# Reading a helical surface: a minibinder for a DUF721 domain-containing protein

A single histidine sits among the leucines of this target site, a ring that can take part in hydrogen bonds on a surface that is otherwise largely greasy. What should a binder place against it, and against the helices and strand edge around it? The target is a DUF721 domain-containing protein from bacteria, and the binder is a 69-residue minibinder built from three helices.

Target sequence: MEKLNQSIKTLLNNHGLEKGVQQNTAVVVWDAVVGEKVSQNTKPISVEHGVITVSVSNPTWRQELLFKQQDIIKQLNNKLGKNTIKEIRFI

Starting binder sequence: SNSEEEAKVRSLLRALEKMAERYKKRGNEELYYLFAAIKNALERAKERGDDDKLEKLIKAISKIKKALQ

Predicted structure:
């Protein structure tokens, strides 16, 4: 299993795709990072240039997430690799 | 042309979804996240019209699909 994961990552790197795919992992892991309650009120949309765009359904949650933004970025990067996500854009 | 490319992309997206779901059911979160991230990247490249990245993704995913057969 680890060999398959590494083989795929190596193949992506050979095509110049590894960084972009790594950034898109942020969308997939969002729920695990922010927890169930937040994930039910948010929807990650995309990642471009290290900025993850997240739709937030509730103004109260938007304010809470803005306060926690740096902690969330840190947790995302702990899962993704250092310096993968630079900013969260809430819309 | 565009019709063949769209059909190819649609086929690859479907394959990536099946691979991601397979590993999710097996409890392999790492491979689940990897295949899902590749699927998202392909969707974004197609949506943005990034032909260079789209071509690279199609080639890489086709090799992955072939290797897993």
């Amino acid at each position: 299993m680890e060999k398959l994961n590494q083989s795929i990552k190596t193949l992506l790197n050979n095509h110049g795709l590894e960084k972009g795919v790594q950034q898109n992992t942020a969308v997939v892991v969002w729920d695990a990072v922010v927890g169930e309650k937040v994930s039910q009120n948010t929807k990650p949309i995309s990642v471009e240039h290290g900025v993850i765009t997240v739709s937030v359904s509730n103004p109260t949650w938007r304010q809470e997430l803005l306060f926690k933004q740096q902690d969330i970025i840190k947790q995302l990067n702990n899962k993704l690799g250092k310096n993968t996500i630079k900013e969260i854009r809430f819309i | 042309s565009n019709s063949e490319e769209e059909a190819k992309v649609r086929s690859l997206l479907r394959a990536l979804e099946k691979m991601a779901e397979r590993y999710k059911k097996r409890g392999n979160e790492e491979l689940y996240y990897l295949f899902a991230a590749i699927k998202n990247a392909l969707e974004r490249a197609k949506e943005r019209g990034d032909d260079d990245k789209l071509e690279k993704l199609i080639k890489a995913i086709s090799k992955i699909k072939k290797a897993l057969q």

Everything that follows, structures and outcomes alike, is computed, and no experiment has tested it.

The histidine is the target's His15. Around it lie the target's helical residues Leu4, Asn5, Ile8, Leu11, Leu12, Leu17, Val21, Asn24, Thr25 and Val28, with a strand nearby that carries Ile45, Ser46 and Glu48. The binder's middle helix covers most of this surface, from Glu30 near the target's Asn5 to Arg48, which forms a salt bridge with the target's Glu48. The binder's third helix supplies Ala60 and Lys63 beside His15. Each variant below changes the running best, which at first is the starting design.

## The middle helix, from Ile8 to the strand edge

What happens when two contacts of the middle helix are trimmed together, in p.Phe35Val + p.Arg44Lys? In the starting design, binder Phe35 lies against the target's Ile8. Binder Arg44 rests on the target's Ser46, and its side chain hydrogen-bonds to the backbone of Ile45. The variant is predicted to be deleterious, so the starting design remains the running best. Neither Val35 nor Lys44 keeps a steady contact with the target, and binder Leu34 also loses its hold on Asn5. The smaller side chain at 35 probably reaches less of the greasy surface, but the two edits arrive together and their shares cannot be separated.

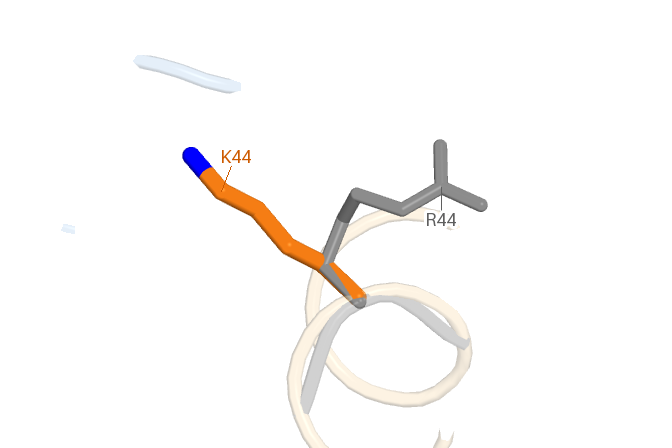
Close-up of p.Arg44Lys, with the old side chain in gray and the new one in orange; target residues are blue in these views, but none is close enough to be drawn here. Dashes in these pictures mark polar contacts in a single prediction; the text goes by what most predictions agree on, which may be fewer bonds.

Can the largest natural side chain replace one of the smallest? Binder Ala36 sits against the target's Val28, and the next variant is p.Ala36Trp. It is predicted to be deleterious, and the running best does not change. Trp36 still meets Val28 and no other target residue. Elsewhere, binder Tyr23 gains Leu4 while Leu34 again loses Asn5. A likely reason is size: the bulky indole may need more room than this close approach offers.

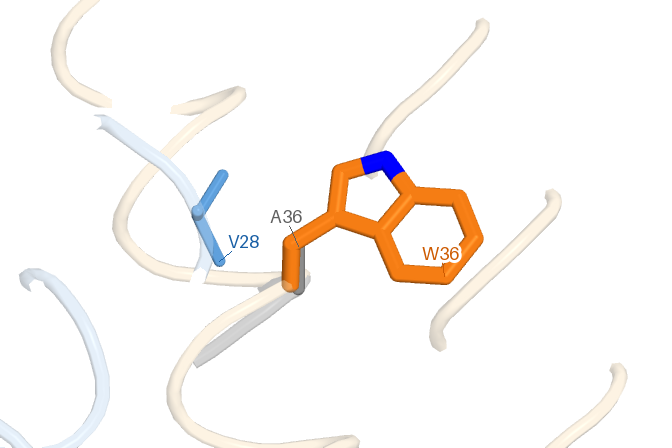
Close-up of p.Ala36Trp, with the target's Val28 drawn.

One position along, binder Ala37 touches the target's Asn24 and Thr25. Would a slightly larger side chain with a hydroxyl group, p.Ala37Thr, make better use of these polar neighbors? The variant is predicted to be strongly deleterious, and the starting design is kept. Thr37 actually adds Val21 to its contacts, and binder Tyr33 gains Lys79, but binder Ile38 loses Val21. The contact list alone does not account for so large a drop; the extra bulk of threonine at a tight spot is one plausible cause.

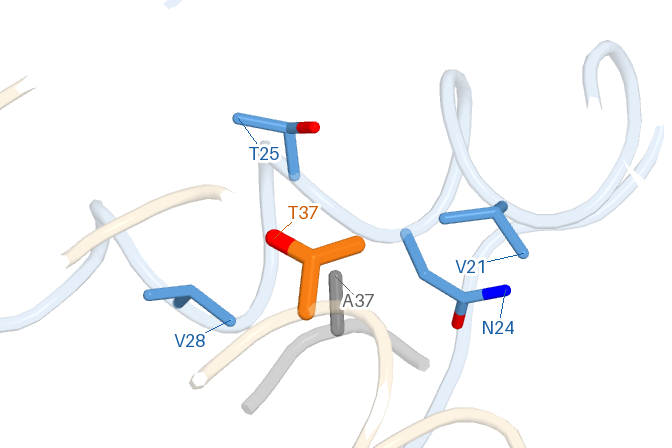
Close-up of p.Ala37Thr, with the target's Val21, Asn24, Thr25 and Val28 drawn.

## Between His15 and Asn24

Now the third helix. Binder Lys59 only grazes the target's His15, so does it matter if that lysine becomes a second aromatic ring, p.Lys59His? This variant is predicted to be neutral, and the running best stays in place. His59 does settle against His15, where the lysine had only brushed it. The added contact brings no predicted gain, perhaps because a partly polar ring at this spot offers little that the lysine did not.

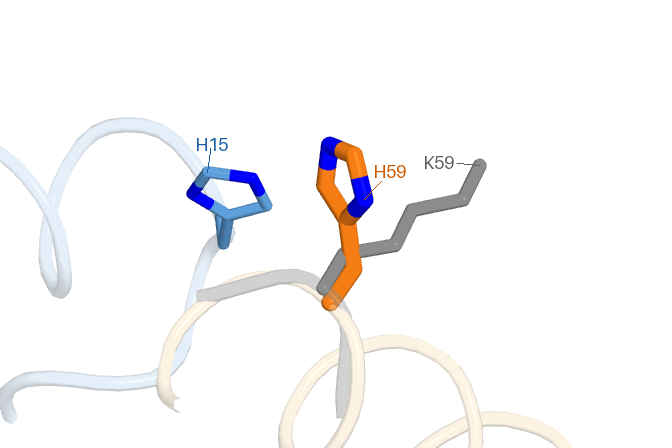
Close-up of p.Lys59His, with the target's His15 drawn.

Consider next a pair in which one residue touches the target and the other does not: p.Arg26Val + p.Leu34Ala. Binder Arg26 has no steady target contact, while binder Leu34 lies against Asn5 and Ile8. Together the edits are predicted to be deleterious, and the starting design still leads. Val26 remains clear of the target, Ala34 makes only slight contact with Asn5, and binder Tyr33 picks up Lys79. The loss of greasy surface at 34 fits the result, although no variant tests that edit alone.

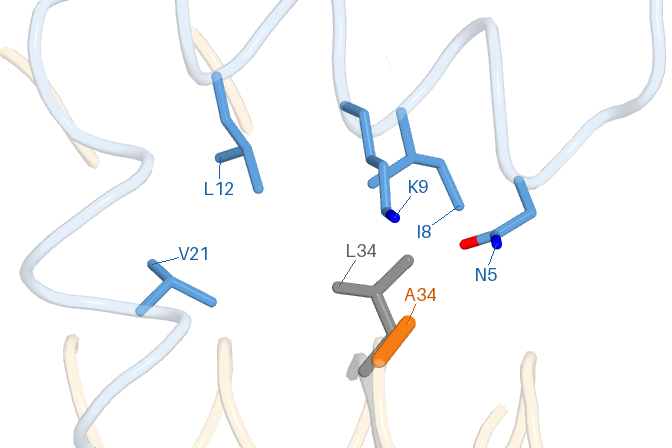
Close-up of p.Leu34Ala, with the target's Asn5, Ile8, Lys9, Leu12 and Val21 drawn.

What does the surface near Asn24 prefer, a polar partner or an aromatic one? Binder Asn40 rests on the target's Asn24, and the variant is p.Asn40Phe. It is predicted to be beneficial and becomes the new running best, so Phe40 is carried forward. The ring keeps Asn24 and adds Val27 and Ser46, bridging helix and strand, while binder Tyr33 gains Lys79. The likely reason is that a large nonpolar ring covers Val27 in a way the small polar asparagine does not.

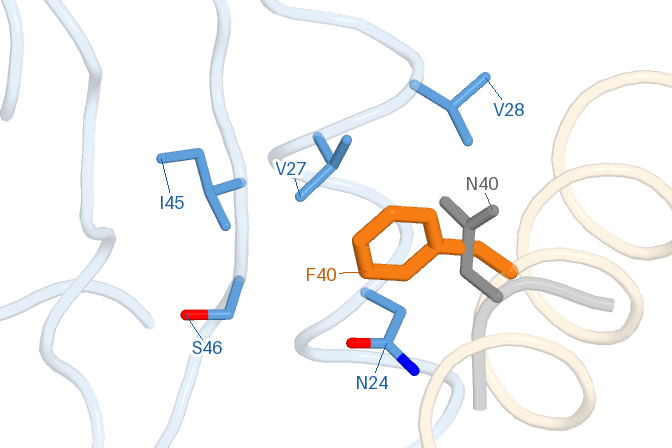
Close-up of p.Asn40Phe, with the target's Asn24, Val27, Val28, Ile45 and Ser46 drawn.

With Phe40 in place, how do two alanines on different helices respond to threonine, in p.Ala37Thr + p.Ala60Thr? Binder Ala37 now touches Val21, Asn24 and Thr25, and binder Ala60 touches His15. The pair is predicted to be strongly deleterious, leaving the Phe40 design as the running best. Thr37 keeps the same three neighbors. Thr60 hydrogen-bonds with His15 and reaches Leu11 and Leu12, yet Ile38 loses Val21, and both Lys63 and Ile64 lose Leu11. Added bulk may disturb the neighboring contacts; the earlier variant shows that threonine at 37 is harmful by itself in the starting design, but the share of Thr60 remains open.

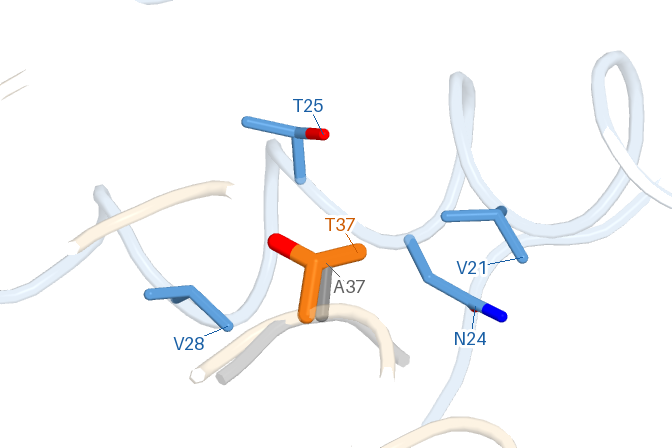
Close-up of p.Ala37Thr in this paired variant, with the target's Val21, Asn24, Thr25 and Val28 drawn.

## The ends of the middle helix, and His15 again

At the far end of the middle helix, binder Arg48 pairs with the target's Glu48. Is it the arginine that counts, or just its charge? The variant p.Arg48Lys is predicted to be neutral, and the running best is unchanged. Lys48 keeps the salt bridge with Glu48. Since both side chains are long and positively charged, it is reasonable to infer that either can answer this acid.

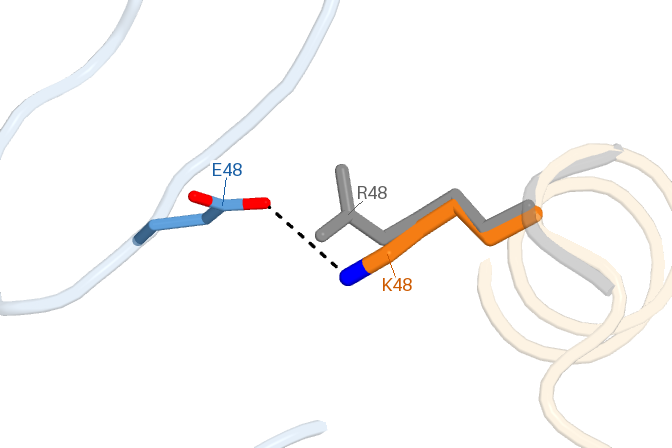
Close-up of p.Arg48Lys, with the target's Glu48 drawn.

At the other end, binder Leu31 sits against the target's Leu4 and Asn5. Could a tyrosine there, p.Leu31Tyr, combine greasy contact with hydrogen bonding? The variant is predicted to be strongly deleterious, and the Phe40 design holds its place. On paper Tyr31 does more: it keeps Leu4 and Asn5, adds Met1, and its side chain hydrogen-bonds to the backbone of Met1 and Asn5. The contacts therefore do not explain the drop. The tyrosine's greater size and polarity may suit this spot poorly, but that is only a guess.

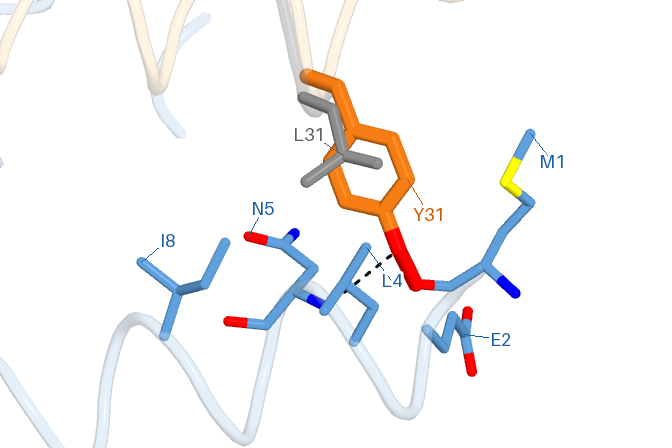
Close-up of p.Leu31Tyr, with the target's Met1, Glu2, Leu4, Asn5 and Ile8 drawn.

Back at the histidine, binder Ala60 offers only a methyl group. What if it becomes a longer polar side chain that can hydrogen-bond, as in p.Ala60Gln? This edit is predicted to be strongly deleterious, so Ala60 is retained. Gln60 hydrogen-bonds with His15 and, through its side chain, to the backbone of Leu11, and it also leans on Leu11 and Leu17. Binder Tyr33 gains Thr25 and Lys56 gains His15. Richer contacts again accompany a worse prediction, which suggests that the extra length and polarity cost more than the new bonds return.

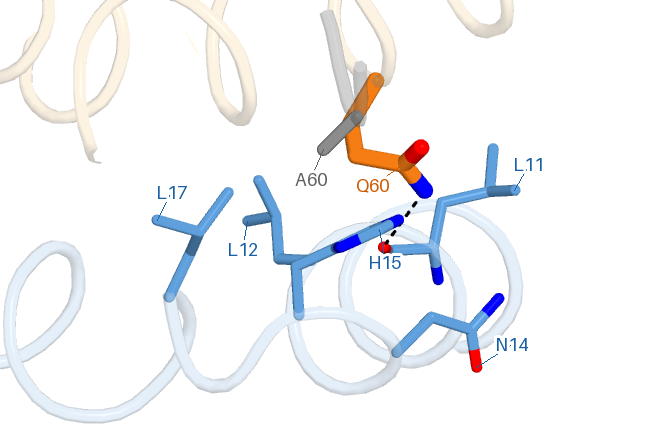
Close-up of p.Ala60Gln, with the target's Leu11, Leu12, Asn14, His15 and Leu17 drawn.

Is Phe35 replaceable by a different greasy side chain, and can nearby Leu17 be met without a charge? The variant p.Phe35Leu + p.Lys56Met asks both at once, starting from binder Phe35 on Ile8 and binder Lys56 on Leu17. It is predicted to be deleterious, and the running best stays put. Leu35 now only skims Ile8, whereas Met56 still covers Leu17; binder Leu34 gains Lys9 and Leu68 gains Ile8. The weaker reach of leucine compared with the phenylalanine ring is a plausible cause, but the two effects are not separated.

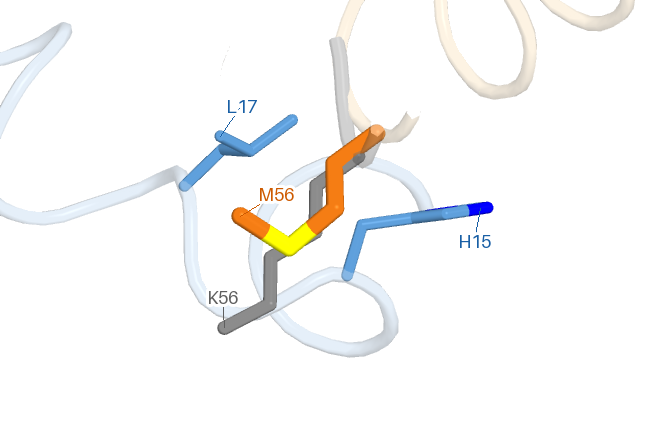
Close-up of p.Lys56Met, with the target's His15 and Leu17 drawn.

If polarity is the difficulty at position 60, a purely greasy side chain might fare differently. How does p.Ala60Leu do, given that Ala60 touches only His15? It is predicted to be deleterious, though less severely than the glutamine, and the alanine stays. Leu60 meets Leu11, Leu12 and His15, a sensible set of neighbors for a nonpolar side chain. Because a nonpolar residue also loses ground, size is the likelier common problem here.

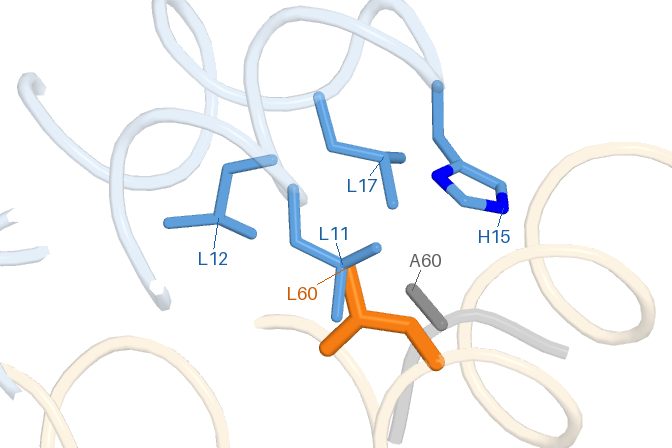
Close-up of p.Ala60Leu, with the target's Leu11, Leu12, His15 and Leu17 drawn.

## Around Val21 and Gly20

Binder Ile38 lies on the target's Leu12 and Val21, and binder Ala41 lightly touches Val21 and Asn24. What changes when the first is reshaped and the second lengthened, in p.Ile38Leu + p.Ala41Met? The pair is predicted to be beneficial, and both edits join Phe40 in the new running best. Leu38 keeps Leu12 and Val21, while Met41 sits firmly on Gly20, Val21 and Asn24. Nearby, Tyr23 gains Leu4, Tyr33 gains Thr25 and Leu34 gains Leu12, against the loss of Thr25 by Ala37 and of Leu11 by Lys63. Extra nonpolar surface from the methionine fits the gain, but credit belongs to the pair.

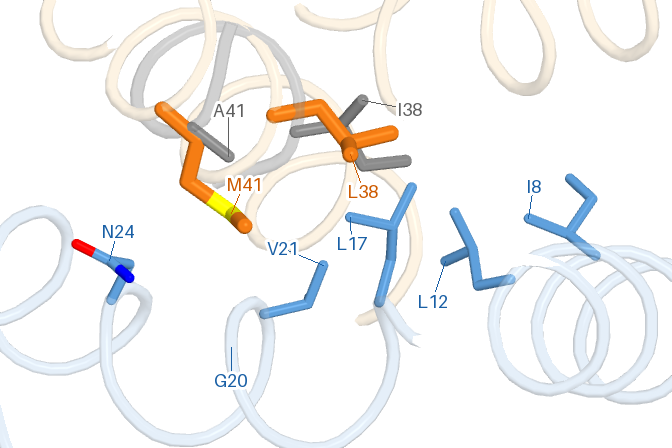
Close-up of p.Ile38Leu + p.Ala41Met, with the target's Ile8, Leu12, Leu17, Gly20, Val21 and Asn24 drawn.

Does position 41 simply want length, or does the character of the side chain matter too? Met41 touches Gly20, Val21 and Asn24, and p.Met41Arg exchanges it for another long side chain, this time charged. The edit is predicted to be strongly deleterious, and Met41 remains. Arg41 keeps all three neighbors and its side chain hydrogen-bonds to the backbone of Leu17, while Lys63 regains Leu11. A likely reason is the cost of placing a positive charge where a nonpolar side chain had been.

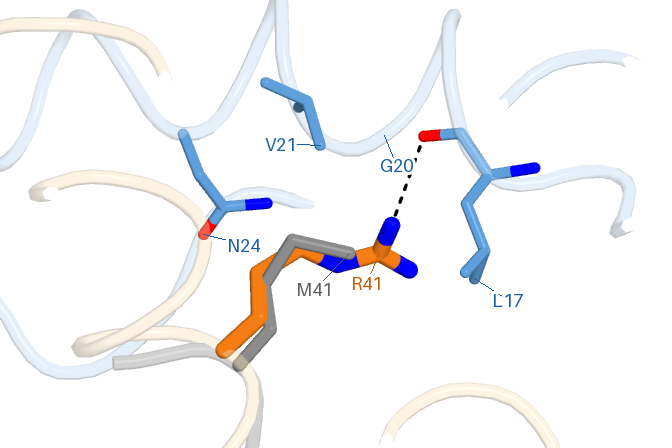
Close-up of p.Met41Arg, with the target's Leu17, Gly20, Val21 and Asn24 drawn.

## The rim, from Lys79 to Leu17

Binder Tyr33 has one of the longest contact lists in the running best: Thr25, Val28, Val29 and Lys79 on the target. How much depends on it, if p.Tyr33Ser removes the whole ring? The variant is predicted to be neutral, and the running best keeps its tyrosine. Ser33 merely grazes Thr25 and Val28. The lost contacts would suggest a penalty, so they do not explain this result; perhaps the ring contributes less than its neighbors imply.

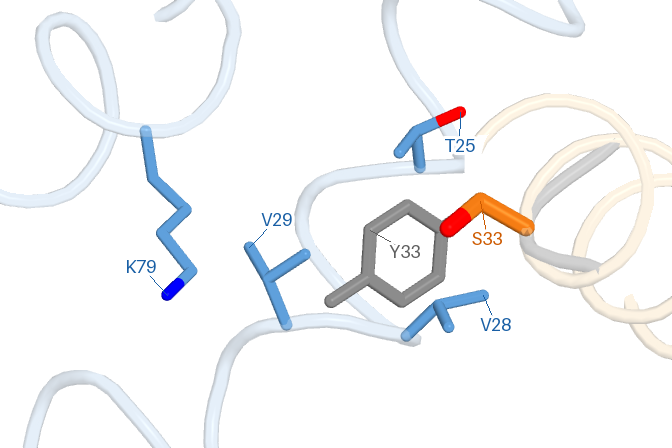
Close-up of p.Tyr33Ser, with the target's Thr25, Val28, Val29 and Lys79 drawn.

Finally, what of a pair of modest changes, p.Glu17Gln + p.Lys56Arg? Binder Glu17 has no steady target contact, and binder Lys56 now just brushes His15 and Leu17. Together they are predicted to be neutral, and the running best stands. Gln17 remains away from the target, and Arg56 makes similarly light contact with His15, Gly16 and Leu17. Position 56 keeps its positive charge and its loose contact, which fits the lack of change.

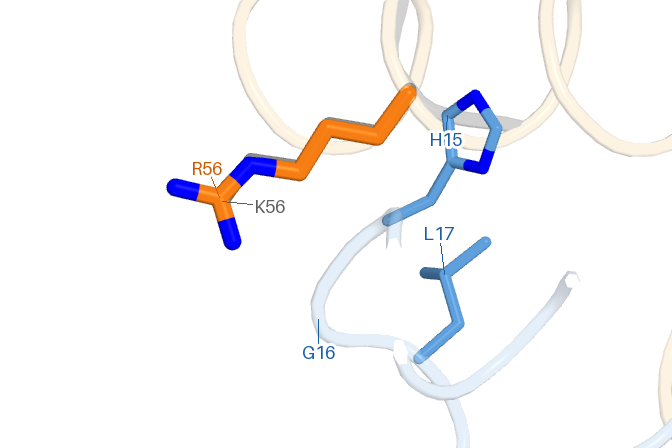
Close-up of p.Lys56Arg, with the target's His15, Gly16 and Leu17 drawn.

The overall best is therefore the design carrying p.Ile38Leu + p.Asn40Phe + p.Ala41Met, predicted to be strongly beneficial relative to the start.

Final binder sequence: SNSEEEAKVRSLLRALEKMAERYKKRGNEELYYLFAALKFMLERAKERGDDDKLEKLIKAISKIKKALQ

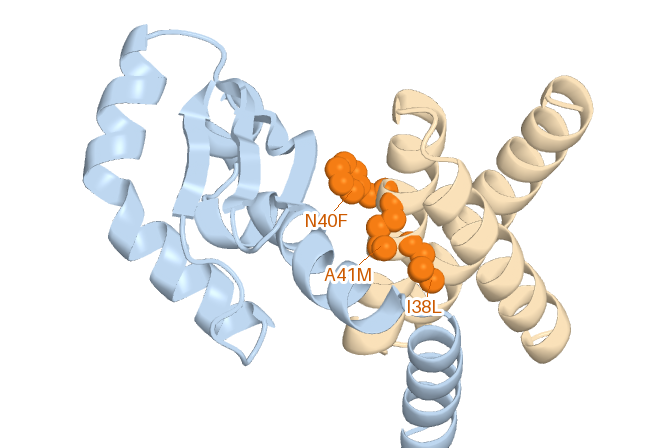
The whole final complex, with the target in pale blue, the binder in pale orange, and the side chains that differ from the start shown as orange spheres.

## What this target wants from a binder

The predictions favor a middle helix that presents nonpolar side chains to the target's helices. Phenylalanine at binder position 40, across Asn24 and Val27, is the clearest single gain. Leucine at 38 and methionine at 41 are favored as a pair near Val21, and arginine at 41 is disfavored. Leucine at 31 is preferred to tyrosine beside Leu4 and Asn5. Phenylalanine at 35 and leucine at 34, both near Ile8, also look worth keeping, though they were tested only alongside other edits.

Where the helices come close, small is better. Alanine is favored at 36, 37 and 60, and every larger replacement tried there scores worse, even when it gains contacts or hydrogen bonds with His15. For threonine at 60, that evidence comes only from a pair.

At the strand, a positive charge at 48 suits Glu48, and lysine serves as well as arginine. Arginine at 44, bonded to the backbone of Ile45, seems worth keeping, with the same doubt about paired edits. Positions 33 and 59 tolerate the changes tried, and 56 accepts either basic residue. The broadest lesson is to avoid judging an edit by its contact count: on this surface, the predictions reward nonpolar cover where there is room and penalize bulk or charge where there is not.